Mutations in a nanobody designed against a Pseudomonas AraC family regulator

The target was an AraC family transcriptional regulator from Pseudomonas, possibly a single domain of it: MENEHQDSAQRSAPAVTGGLAPWRLELVKQQILTDLSKKISVPELAQSCALSRSHFSRAFKRSTGMSPQDWIRHQRIAQAQQLIQHSSLTLTQISAECGFFDQAHFSHMFTKTAGTNPAIWRFQALAAVVA

The starting nanobody, numbered sequentially along its chain, was: QVQLQESGGGLVQAGGSLRLSCAASGRTSSVFTMGWFRQAPGKEREFVAAVNYIQDFTYYADSVKGRFTISRDNAKNTVFLQMNSLKPEDTAVYYCAGRGRAGRLLRESSYDYWGKGTQVTVSS

Predicted complex (target, then binder):
């Protein structure tokens, strides 16, 4: 019954089929990146694109390669790594500045992304500078 | 400790262009975001534009979108603000700011380092 529509959906360089239009992706990235320390609501991100939450999440993953939650986490961990290397903030302060709910969750997510816990990572980063 | 110095301000006719520069010196590796704020006479200082080194992200106030472009030369620790299609409403002292912490990008209280400002005056 259903005809395959393989041809009419020729892929173009800037847009991925089933992904977010470039202007929607930019809008969402702006909403996320203006303040990583605050609570970021995936339903609100979807609403700003005039999309349902499920459609938004699938399209975002299509465009970026990861879910909105994972993408936000990666940005927060990247920020945390820079703060560890270039500031005198404690790990507790860095966790809060990067928008993690508590230090235990921060440590878990950091380890998942960076491969070691934040304390060991900080020690290794400091030892590399001294060496 | 980071020091910021703006340059490139001046007087320009409405519809004209200016390019502001902000040179950073000191421990510049501790700066993750550079931004521009402006303060018109009798008004509060307001956000104009910012660039984030970590996420390679730029953001603009609605009042300047499409007219202003922020860019960065990481090798020179310099941030630029290209201002096109200038309006009398753009008249203000423009401040360069740098941020070494996470926080609200749009709030001046989240920025740790500030330049002394450069005057931009747009005549009608």

Binding was never measured, and all structures and outcomes below are computed predictions.

The first variant combined S29W in CDR1 with Q55H in CDR2 and gave a large predicted loss against the starting design, which remained the template. Binder S29 had grazed target H86, while Q55 had rested against target L33 and Q75 and hydrogen-bonded to the Q75 backbone. The variant could not be placed reliably on the target, and the two mutations' effects could not be separated.

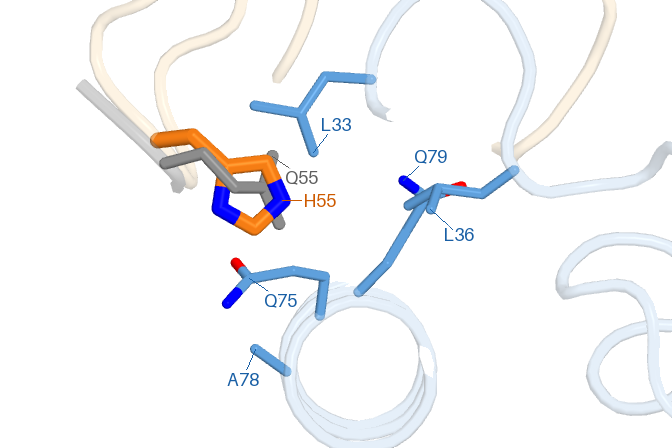
Q55H near target L33, Q75 and Q79, with the old side chain in gray, the new one in orange and target residues in blue. Each close-up shows one of several predicted models, with close polar atoms joined by dashes; the text goes by what most predictions agree on, which may be fewer bonds.

Q55H paired with A102V in CDR3 scored above the template. H55 preserved the glutamine's contacts. V102 kept alanine's contacts with target Q79 and E97, reached S37 and added a backbone hydrogen bond to E97, suggesting that the branched side chain filled this site better. In the binder's CDR1, S29 gained a backbone hydrogen bond to target Q82, and F32 traded target L83 and H86 for Q79, while CDR3's R101 reached target L89. Neither mutation could be credited alone, and both entered the template.

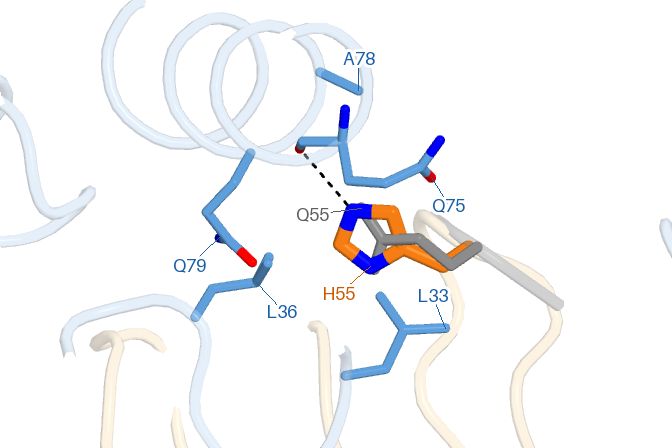
Q55H beside target L33, Q75 and Q79.

G103F, in CDR3, produced a large predicted loss. The glycine had only brushed target T34 and D35, and with phenylalanine no dependable binding mode emerged. The loop may have needed glycine's small size or its freedom to adopt unusual backbone angles.

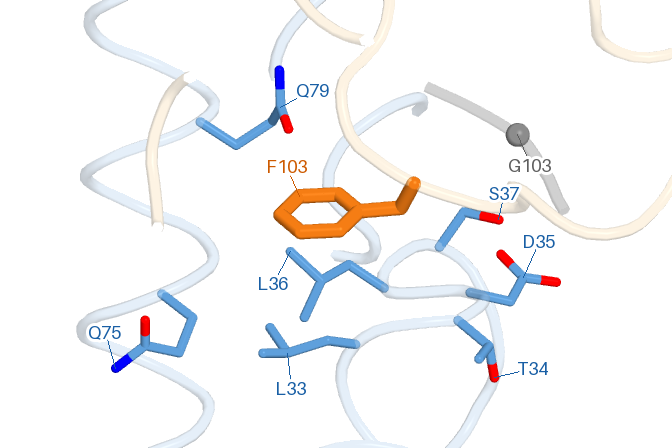
G103F overlaid on the earlier design's pose, near target T34, D35, L36 and S37.

Y53W, in CDR2, brought a predicted gain and was carried forward. Neither tyrosine nor tryptophan touched the target consistently, so the contacts did not explain the result. The larger ring might have supported the binder's own loops.

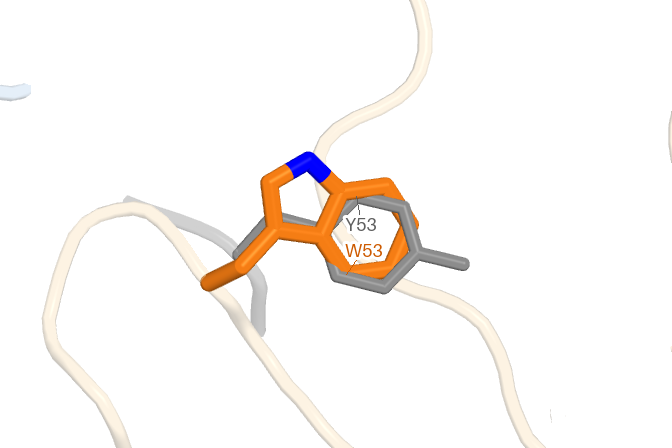
Y53W, with no target residue close enough to be drawn.

With Y59F in CDR2 and L105V in CDR3, the variant scored above the template and replaced it. F59 retained tyrosine's contacts with target Q30 and T34 and added L33, a plausible match for a ring made more hydrophobic by losing its hydroxyl. V105, like leucine, lay against target T34 and shared a backbone-to-backbone hydrogen bond with it. Binder F57 moved from target T34 toward E26 and K29, and binder R104 picked up T34. The gain belonged to the pair.

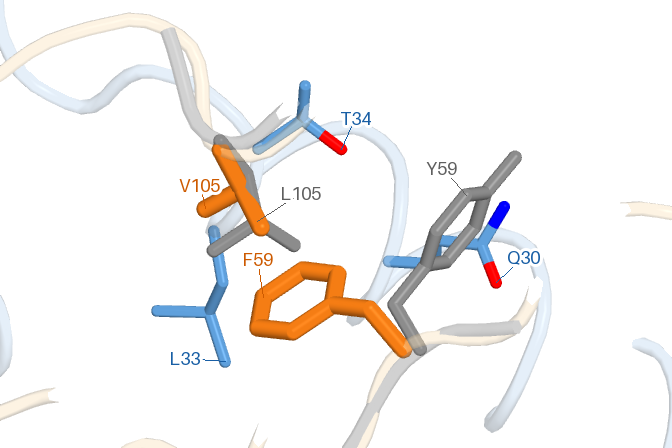
Y59F and L105V with target Q30, L33 and T34.

F59I together with R104P in CDR3 resulted in a predicted loss. Of the target residues that F59 had covered, I59 kept Q30 but gave up L33 and T34. P104 still touched target D35 but lost arginine's contact with T34, along with the positive charge suited to an aspartate neighbor. Binder F57 also left target E26 and K29. Thinner coverage of this helix was a likely cause, although proline could also have constrained CDR3.

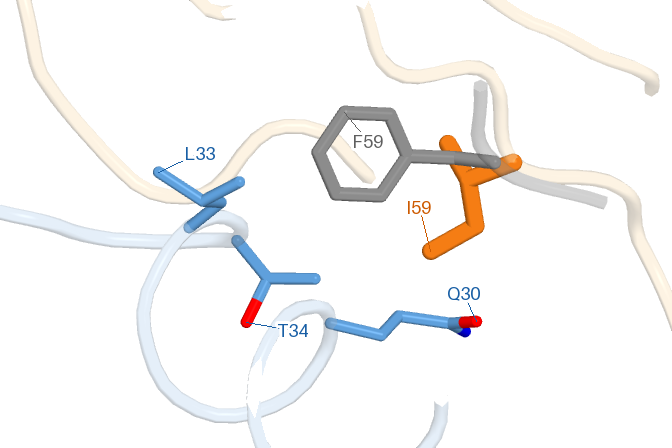
F59I facing target Q30, L33 and T34.

The combination of S29K and G103N scored far below the template. Binder S29 had hydrogen-bonded to target Q82 and H86, whereas lysine merely skimmed H86. N103 went well beyond glycine's light contact, meeting target D35 and forming hydrogen bonds with L36 and E97. Meanwhile, binder F32 and H55 both lost target Q79. The new polar bonds apparently did not compensate for disturbing CDR1, the CDR3 backbone or both.

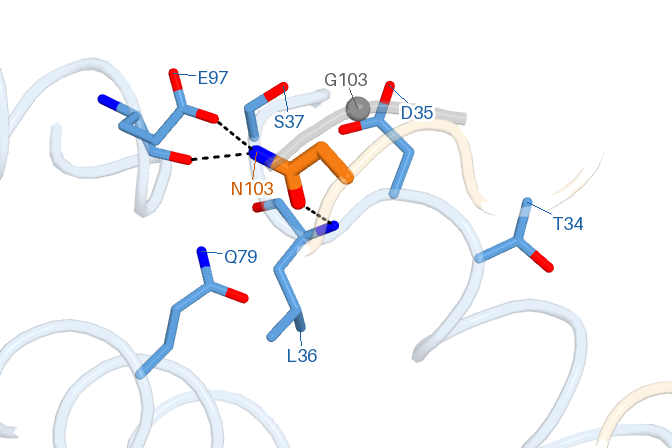
G103N among target D35, L36 and E97.

S29G and F32M, both in CDR1, led to a large predicted loss. G29 still hydrogen-bonded to target Q82 and H86, now entirely through its backbone. M32 kept phenylalanine's contacts with target Q79 and Q82 and added L83, while binder R104 lost target T34. These modest changes did not account for the outcome, though both mutations introduced flexibility that may have loosened the loop.

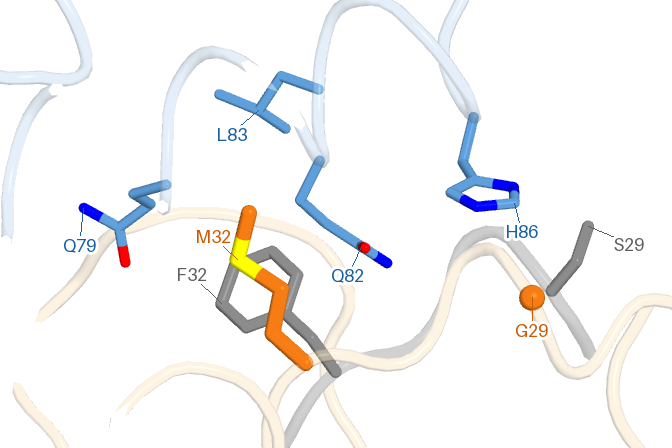
F32M and S29G near target Q79, Q82, L83 and H86.

F32I alone also scored far below the template. Phenylalanine had lain against target Q79 and Q82, but the isoleucine variant had no well-defined position on the target. Together with the methionine variant, this suggested that hydrophobicity was insufficient and that a flat ring better suited these glutamine side chains.

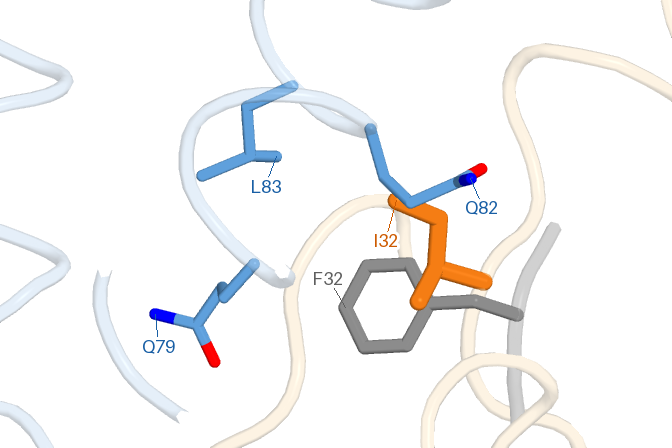
F32I next to target Q79, Q82 and L83.

For G103S with V105I, the result was a large predicted loss. S103 formed a hydrogen bond to target E97 that glycine had lacked, and I105 preserved valine's interactions with target T34. However, the nanobody shifted on the target: its S29 lost the backbone bond to Q82, its F32 left Q79 and its R104 left T34. Even a small side chain at 103 may have disturbed the fit, although V105I could have contributed.

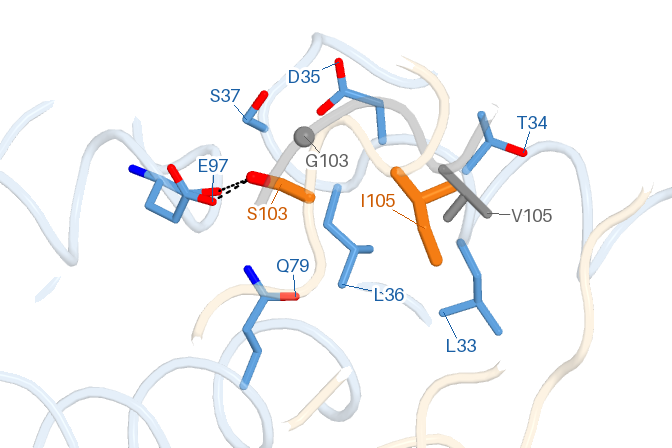
G103S and V105I near target T34, D35 and E97.

H55G fell far below the template in the predictions. In the template, histidine had contacted target L33, Q75 and Q79 and hydrogen-bonded to the Q75 backbone. Without that side chain, the complex could not be modelled with certainty. The site appeared to need a residue able both to fill space and to hydrogen-bond, as glutamine and histidine had.

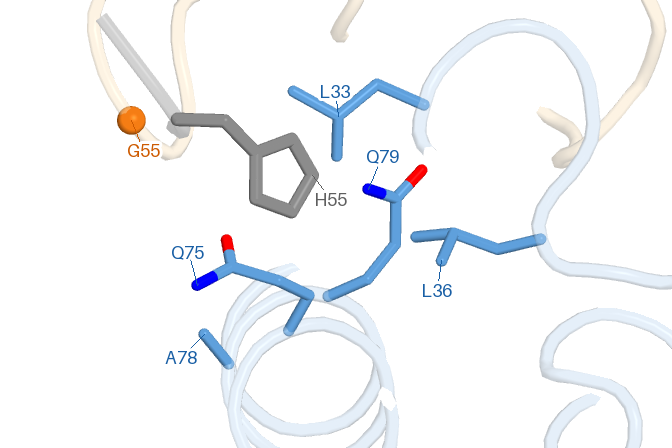
H55G near target L33, Q75 and Q79.

S30F in CDR1 and I54L in CDR2 together gave a large predicted loss. Binder S30 had been in marginal contact with target Q82 and H86, and phenylalanine settled against H86 and S87. L54 kept isoleucine's contacts with target A78 and Q82 and added Q79, while binder R104 lost target T34. Both new side chains made contact, so the interface offered no clear explanation.

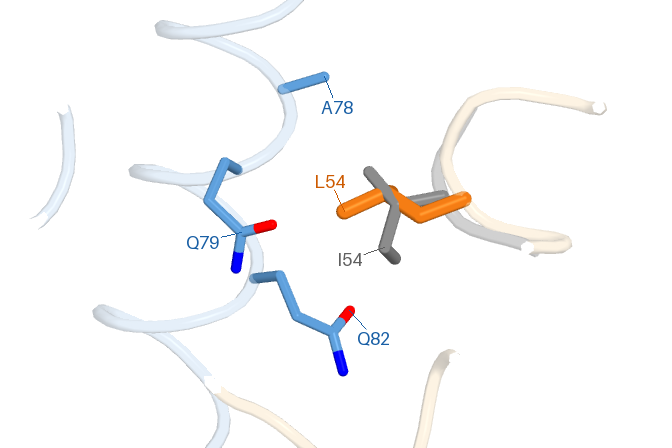
I54L against target A78, Q79 and Q82.

V31N, in CDR1, scored far below the template. Valine had made no persistent contact with the target, yet the asparagine variant lacked a trustworthy bound arrangement. Contacts did not explain this, but a polar residue may have disrupted internal packing that positioned the neighboring binder F32.

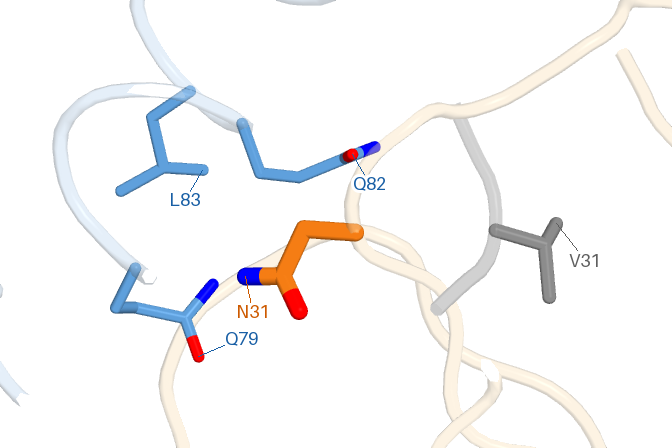
V31N overlaid on the earlier design's pose, near target Q79, Q82 and L83.

A large predicted loss followed F57W in CDR2. Phenylalanine had spanned target E26, K29, Q30 and L33, and tryptophan kept all but Q30. The bulkier ring may have sat less well against this helix. Binder R104 also came close to target K38, a potentially repulsive pairing of positive charges.

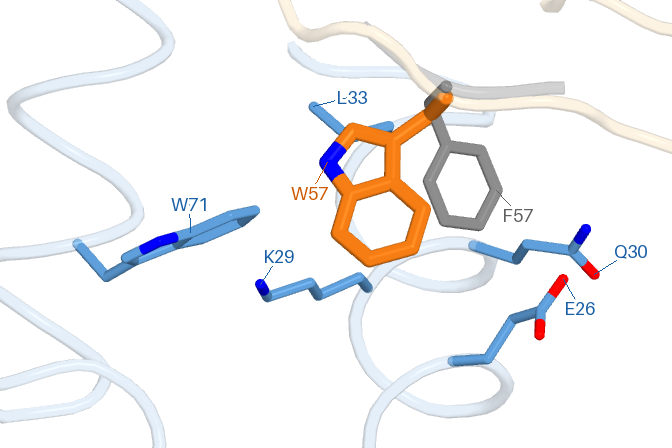
F57W alongside target E26, K29, Q30 and L33.

F59N likewise scored far below the template. The ring that had covered target Q30, L33 and T34 became a short polar amide, and no convincing complex was obtained. This supported the inference that the patch needed a broad, largely nonpolar side chain.

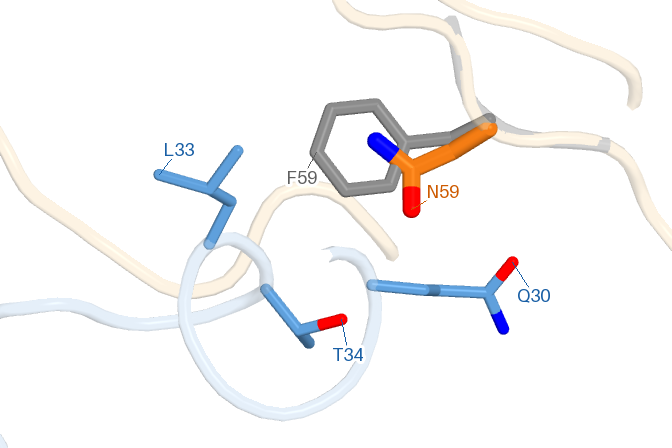
F59N overlaid on the earlier design's pose, near target Q30, L33 and T34.

I54L on its own scored about level with the template and was not adopted. Leucine again added target Q79 to isoleucine's contacts with A78 and Q82, while binder H55 gained target L36 and binder R104 lost target D35. The site seemed to accept either aliphatic shape, which pointed to S30F, alone or in combination, as the source of the earlier pair's loss.

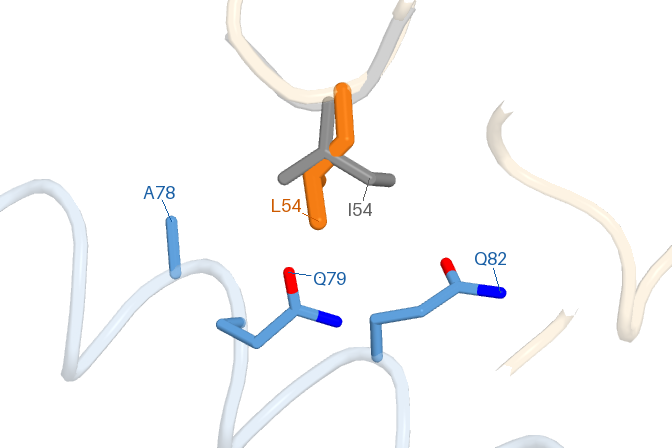
I54L with target A78, Q79 and Q82.

F59Y and V102A, which restored two starting residues, caused a large predicted loss. Binder F59 had covered target Q30, L33 and T34, and V102 had met target S37, Q79 and E97, but the variant's placement was uncertain. Because both restored residues had made contacts in the starting design, their effect probably depended on the other mutations present.

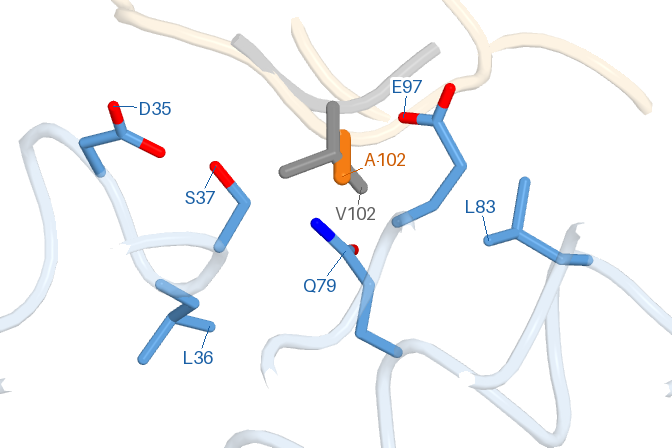
V102A near target S37, Q79 and E97.

S29I combined with F57L scored far below the template, and no reliable binding geometry was found. Isoleucine removed the hydroxyl from a binder position that had hydrogen-bonded to target Q82 and H86. Leucine removed the ring that had stretched across target E26, K29, Q30 and L33. Either change could have been responsible.

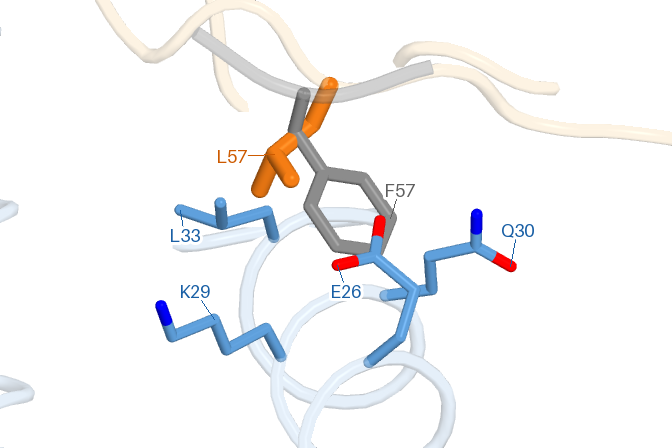
F57L beside target E26, K29, Q30 and L33.

The best design carried Y53W, Q55H, Y59F, A102V and L105V. It scored far above the starting nanobody, and its interface was predicted with confidence.

Its sequence was: QVQLQESGGGLVQAGGSLRLSCAASGRTSSVFTMGWFRQAPGKEREFVAAVNWIHDFTFYADSVKGRFTISRDNAKNTVFLQMNSLKPEDTAVYYCAGRGRVGRVLRESSYDYWGKGTQVTVSS

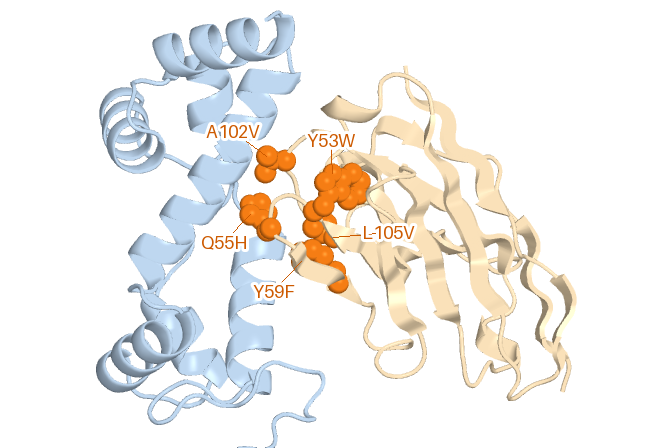
The final complex, with the target in pale blue, the binder in pale orange and side chains that differ from the start as orange spheres.

Overall, the predictions favored phenylalanine at binder positions 57 and 59, covering the target helix from E26 to T34, and at 32, against target Q79 and Q82. Between these patches, they favored a space-filling hydrogen-bonding residue at 55, such as histidine, and either isoleucine or leucine at 54 against target A78. In CDR3, the preferred design had valine at 102 near target S37, Q79 and E97, arginine at 104 beside target D35, and valine at 105 with its backbone bonded to target T34. Binder S29 supplied hydrogen bonds to target Q82 and H86, although it was never mutated alone.

Residues with little or no target contact also mattered: the predictions favored tryptophan at binder position 53, valine at 31 and glycine at 103. They argued against replacing G103, putting a bulky ring at 30, enlarging F57, removing the side chain at 55, or exchanging the interface phenylalanines for aliphatic or small polar residues, even where a variant gained contacts.